The target was the Halobacterial output domain-containing protein from Halobacteria, possibly a single domain of it.

Target sequence: MSERNDSDPTTGKQTEYHVVEQRAYDPADGSDLTTVIIEAVATADGVEKTSIREPPLYEVVDIAAVKDALFGGTEPNIRGATGSSFDFEYRRYRITVRGDGWVQVAEPAQG

Starting nanobody, numbered sequentially along the chain: QVQLVESGGGLVQPGRSLRLSCAASGYTISFYSMAWYRQAPGKQRELVASITYRGTTKYADSVKGRFTISRDNGKNTVYLQMNSLKPEDTAVYYCNVYGQGYWGQGTQVTVSS

Folding the sequences together gives this model.
Amino acid sequence: MSERNDSDPTTGKQTEYHVVEQRAYDPADGSDLTTVIIEAVATADGVEKTSIREPPLYEVVDIAAVKDALFGGTEPNIRGATGSSFDFEYRRYRITVRGDGWVQVAEPAQG
Amino acid sequence: QVQLVESGGGLVQPGRSLRLSCAASGYTISFYSMAWYRQAPGKQRELVASITYRGTTKYADSVKGRFTISRDNGKNTVYLQMNSLKPEDTAVYYCNVYGQGYWGQGTQVTVSS
Repeated sequence: MSERNDSDPTTGKQTEYHVVEQRAYDPADGSDLTTVIIEAVATADGVEKTSIREPPLYEVVDIAAVKDALFGGTEPNIRGATGSSFDFEYRRYRITVRGDGWVQVAEPAQG
Repeated sequence: QVQLVESGGGLVQPGRSLRLSCAASGYTISFYSMAWYRQAPGKQRELVASITYRGTTKYADSVKGRFTISRDNGKNTVYLQMNSLKPEDTAVYYCNVYGQGYWGQGTQVTVSS
């Protein structure tokens, strides 16, 4: 599945993103999606996750609703097959949460 | 494609009202906390109002009691009702996901006699 590209946005968004970190999320192993995202962002920033404080992720996006939309279907252990993803911006990154469980952190091309 | 488009700005006299709209397409705003920001010439961009995905609102002190942020998730739209406009409200107004650093063109509001 191709990622959503903002190659011609009327809002002035950049045309290229480069994935700089990714992590697997598995709802069946007790992992918390917020934690996986924060850890991925912290790694991309080169800092400890406790340094990722502003803005708090819970103030920006409804992670519980994202989790339910992508993983709340028929089987808690089934990895998402394909095609579904949810992307949002957090701090300077574009975050993609894929239905197959991959969480990707991307940044815009040099600017 | 994901777009947020601001509209509703204009030139108005002090004491009058305007309603700004922020229409989203390709983007489901019900997942997001949303905000209005403004930037006057020569000033830094400032947060004017925010509304969380649960509906909780916050306002800058300078607009409290005069401005109201609202959302209509069914229309995928965020609004800013601006009452009792003052010349110091003159700015370009931007709608965005709360905390996001990318900006569109915005909509100009000019309050002048």

Every structure and outcome here came from comparing computer predictions, and none was measured.

The first candidate put phenylalanine in place of the nanobody's Tyr32, arginine in place of Tyr53 and leucine in place of Tyr98. Tyr32, in CDR1, had rested on target Val61, Phe86 and Phe88 and hydrogen-bonded to the Asp87 backbone. Tyr53, in CDR2, had touched target Tyr58, Val61 and Asp62, and Tyr98, in CDR3, target Glu59. With these substitutions, predicted binding fell sharply. No reliable pose emerged, and no single change could be blamed.

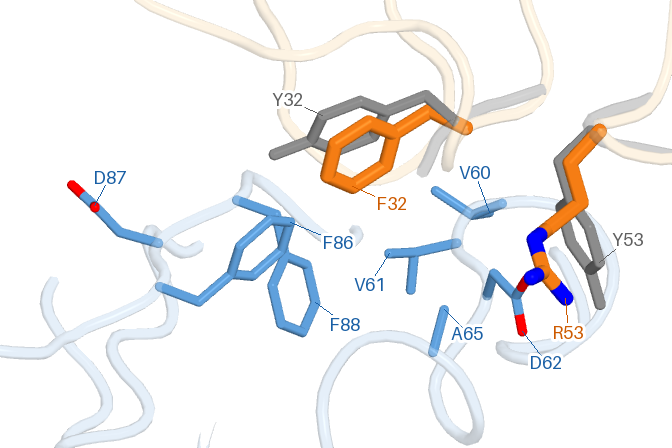
Phenylalanine 32 and arginine 53, overlaid on the earlier pose, with old side chains gray, new ones orange, and target residues including Val61, Asp62 and Phe86 blue. Dashes in these pictures mark polar contacts in a single prediction; the text counts only contacts that most of the models share.

Next came arginine in place of Ser33, tryptophan in place of Tyr98 and isoleucine in place of Tyr102. Ser33 had hydrogen-bonded to the target backbone at Glu59 and Val60, while the tyrosines touched target Glu59 and Glu89. Swapped into the parent, the best design so far, these changes impaired modelled binding. The pose was uncertain, though crowding was one possible cause.

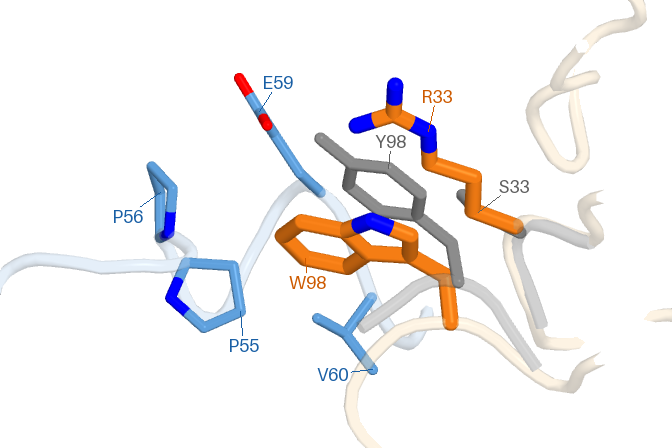
Tryptophan 98 and arginine 33, overlaid on the parent's pose near target Pro55, Glu59 and Val60.

What about arginine in place of Tyr32, the ring lying on target Val61, Phe86 and Phe88? The computed verdict was impairment. There was no dependable pose, but a charge probably suited that hydrophobic patch poorly.

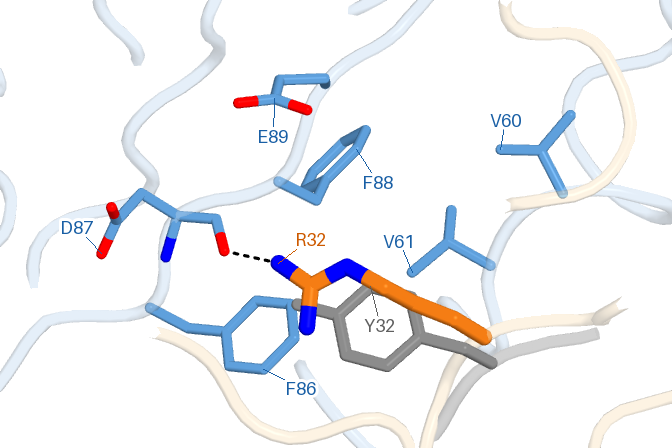
Arginine in place of Tyr32, near target Val61, Phe86 and Phe88.

Another candidate combined methionine in place of Tyr53, isoleucine in place of Gly99 and tyrosine in place of Gln100. Tyr53 had bonded to the target's Tyr58 backbone, Gly99 had no regular partner, and Gln100 leaned on target Glu89. With all three present, predicted binding dropped steeply. The complex was too uncertain to show why.

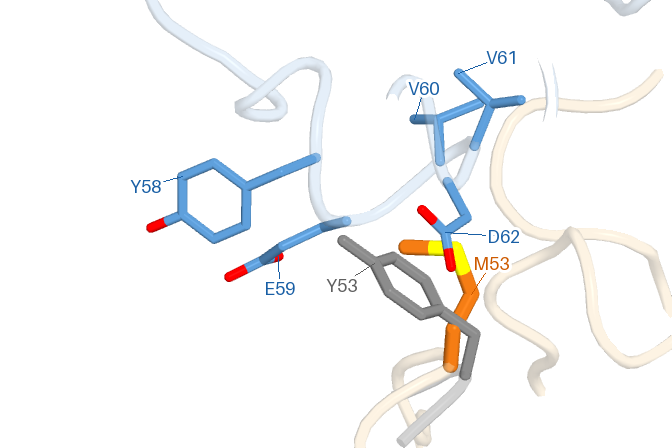
Methionine in place of Tyr53, near target Tyr58, Val61 and Asp62.

Then came serine in place of Gly101, a CDR3 residue with no lasting target contact. Introduced into the parent, it greatly boosted predicted binding and was carried forward. Ser101 hydrogen-bonded to target Glu89 through both backbone and side chain, probably anchoring the loop. The pose shifted, bringing nanobody Tyr98 against target Val60 and breaking the backbone bond from nanobody Ser33 to that valine.

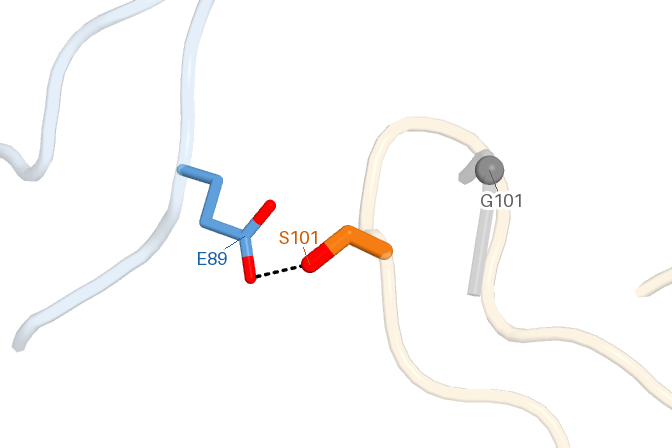
Serine in place of Gly101 beside target Glu89, with the old binder overlaid on the new pose.

This new parent received lysine in place of Tyr27, a CDR1 residue that made no consistent contact. The verdict for modelled binding was essentially no change, and tyrosine stayed. In a shifted pose, the lysine bonded to the target's Asp87 backbone while nanobody Tyr98 left target Val60, so gain and loss may have cancelled.

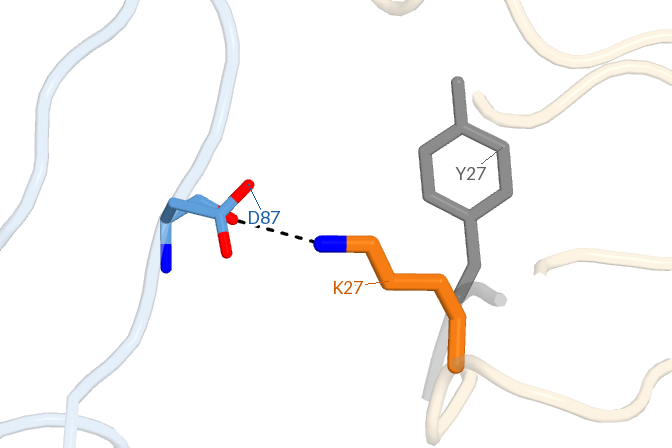
Lysine in place of Tyr27, near target Asp87.

Next was lysine in place of Tyr53, which had lain against target Tyr58, Val61 and Asp62 and bonded to the Tyr58 backbone. With lysine there, predicted binding fell heavily, and no trustworthy pose remained. Despite the nearby acid, a flexible, charged chain apparently made a poor substitute for the ring's packing.

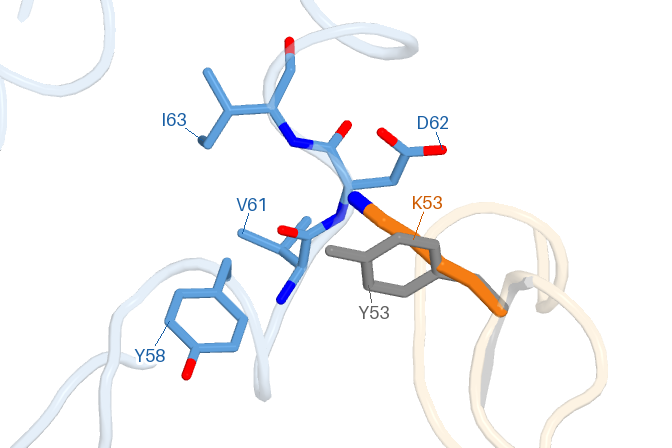
Lysine in place of Tyr53, overlaid on the parent's pose near target Tyr58, Val61 and Asp62.

The following candidate had phenylalanine in place of Tyr32, proline in place of that same Tyr53 and phenylalanine in place of Gly99. Tyr32 had covered the target's hydrophobic patch, and Gly99 had only grazed target Val60 and Glu89. Swapped into the parent, the trio strengthened computed binding, and all were kept.

Phe32 held the patch without a hydroxyl, Pro53 touched target Asp62, and Phe99 reached target Pro55, Glu59 and Val60. As the pose moved, nanobody Ser33 regained its backbone bond to target Val60, and nanobody Tyr98 lost its contacts. The added ring or a stiffer CDR2 might have helped, but neither was tested alone.

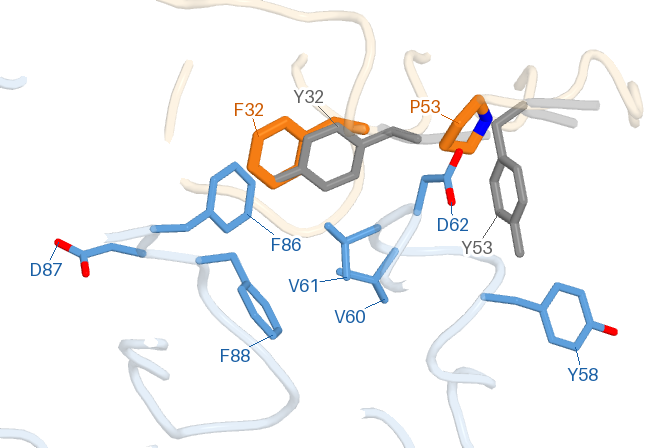
Phenylalanine 32 and proline 53, near target Val61, Asp62, Phe86 and Phe88.

Then came isoleucine in place of Phe31, histidine in place of Ser33 and glutamate in place of Ser101. Phe31 had nestled against target Ala65, Val66, Ala69 and Phe86, with a backbone bond to Asp62. The serines had bonded to target Glu59, Val60 and Glu89. The predicted verdict was severe impairment, without a credible pose. Repulsion between nanobody Glu101 and target Glu89 was one of several possible causes.

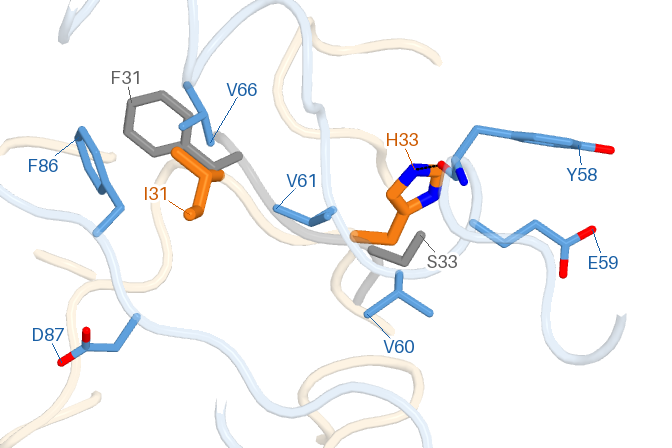
Isoleucine 31 and histidine 33, near target Glu59, Val60, Val66 and Phe86.

Another candidate carried alanine in place of Tyr98, which by now had no stable target contact. With alanine there, expected binding stayed about level, and the parent was retained. Alanine found no partner either, suggesting that this ring contributed little in that parent.

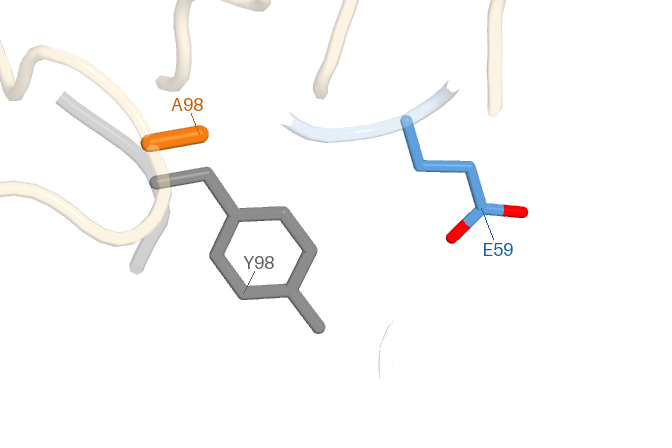
Alanine in place of Tyr98, near target Glu59.

Next were glutamate in place of Phe31, proline in place of Ser33 and asparagine in place of the idle Tyr98. Phe31 had lain on the target's helix around Val66, and Ser33 had paired with the target backbone. Together the substitutions badly weakened modelled binding. No pose was convincing, but glutamate plausibly suited the nonpolar surface poorly, and proline lacks a backbone hydrogen to donate.

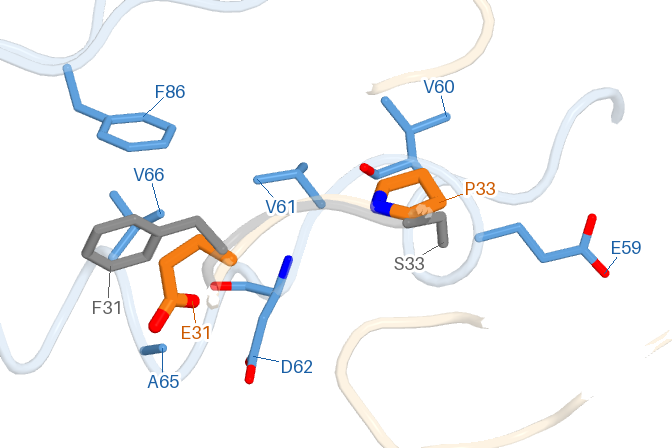
Glutamate 31 and proline 33, overlaid on the parent's pose near target Val60, Ala65 and Val66.

What about valine in place of Phe32, glutamate in place of Pro53 and asparagine in place of Ser101? The old residues had met the target's hydrophobic patch, Asp62 and Glu89, respectively. The computed verdict was a large loss, with the pose unresolved. Reduced packing or repulsion from target Asp62 could have contributed.

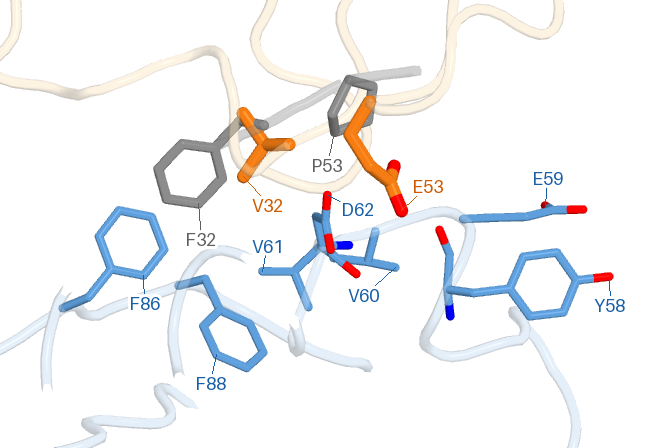
Valine 32 and glutamate 53, near target Val61, Asp62, Phe86 and Phe88.

A further candidate put arginine in place of Phe31, threonine in place of Ser33 and valine in place of Phe99. The rings had covered the target's helix and its surface around Pro55 and Val60, while the serine bonded to its backbone. With these changes, predicted binding plunged. No firm pose explained it, although removing both rings probably cost hydrophobic contact.

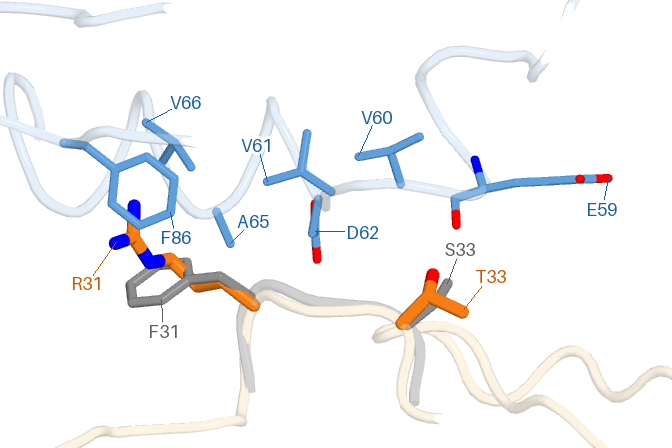
Arginine 31 and threonine 33, overlaid on the parent's pose near target Val60, Val66 and Phe86.

Then came glycine in place of Ser33, which had hydrogen-bonded to the backbones of target Glu59 and Val60. Swapped into the parent, it improved predicted binding and was kept. Only the Val60 bond survived, but nanobody Thr52 and Tyr98 now touched target Glu59, and nanobody Pro53 reached target Val61. Removing the side chain seemingly let its neighbours settle closer.

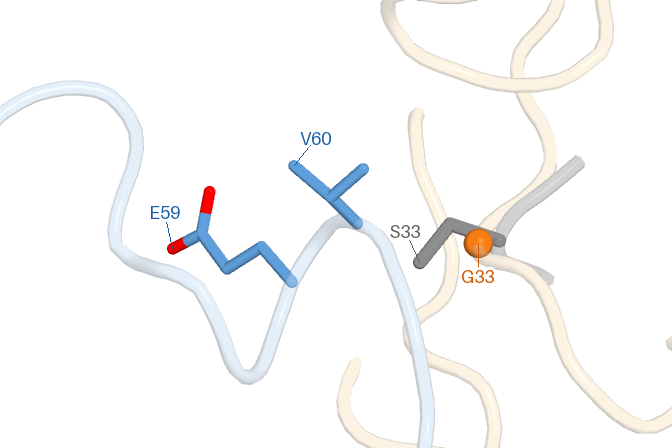
Glycine in place of Ser33, beside target Glu59 and Val60.

That parent received methionine in place of Pro53, which had rested on target Val61 and Asp62. The verdict for modelled binding was impairment. Methionine kept those contacts, and nanobody Phe99 gained one with target Glu59. However, that glutamate lost its contact with nanobody Thr52 and its salt bridge to nanobody Lys58, and Gly33 lost its bond to the target backbone. The longer side chain may have disturbed the close fit.

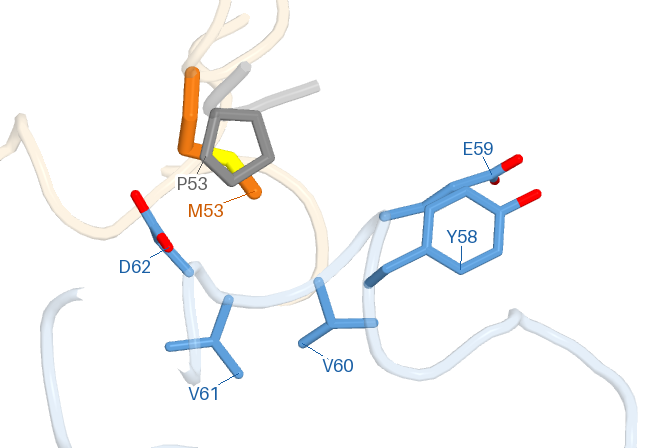
Methionine in place of Pro53, near target Glu59, Val61 and Asp62.

Another candidate had glutamine in place of Phe32, the ring on target Val61, Phe86 and Phe88. With glutamine there, predicted binding fell sharply. The pose shifted, nanobody Pro53 replaced Tyr98 against target Glu59, and glutamine merely brushed the patch. A polar amide apparently could not match an aromatic face.

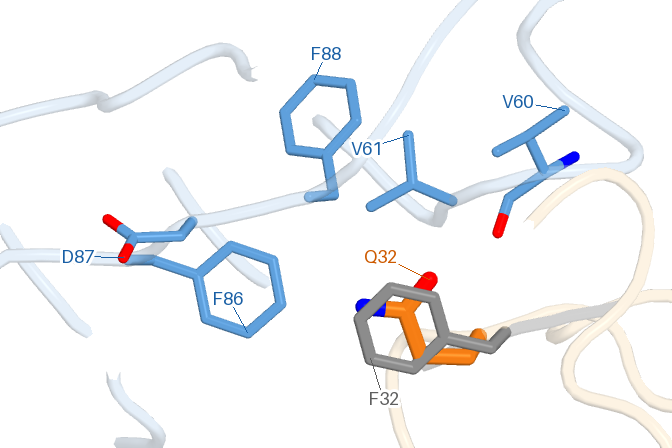
Glutamine in place of Phe32, near target Val61, Phe86 and Phe88.

The best design overall therefore carried Phe32, Gly33, Pro53, Phe99 and Ser101, and was predicted to bind far better than the starting nanobody, with a confidently modelled interface.

Its sequence: QVQLVESGGGLVQPGRSLRLSCAASGYTISFFGMAWYRQAPGKQRELVASITPRGTTKYADSVKGRFTISRDNGKNTVYLQMNSLKPEDTAVYYCNVYFQSYWGQGTQVTVSS

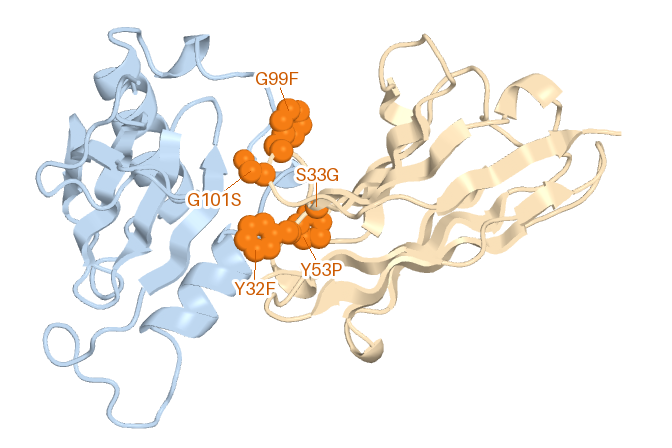
The whole final complex, with the target pale blue, the nanobody pale orange and the substituted side chains as orange spheres.

So what did this target want? The predictions favored aromatic rings at nanobody positions 31 and 32, covering the target's helix around Val66 and its Val61, Phe86 and Phe88 patch, although only position 32 was tested alone. They favored glycine at 33, against the target's Val60 backbone, and serine at 101, which joined Gln100 in hydrogen-bonding to target Glu89. Compact proline at 53 outperformed methionine, while phenylalanine at 99 covered target Pro55 and Val60 without its own benefit being isolated. Around this core, nanobody Arg54 and Lys58 formed salt bridges with target Asp62 and Glu59, respectively. The predictions argued against arginine or glutamine at 32, lysine at 53 and, on evidence from combined substitutions only, larger residues at 33 or a charge at 31.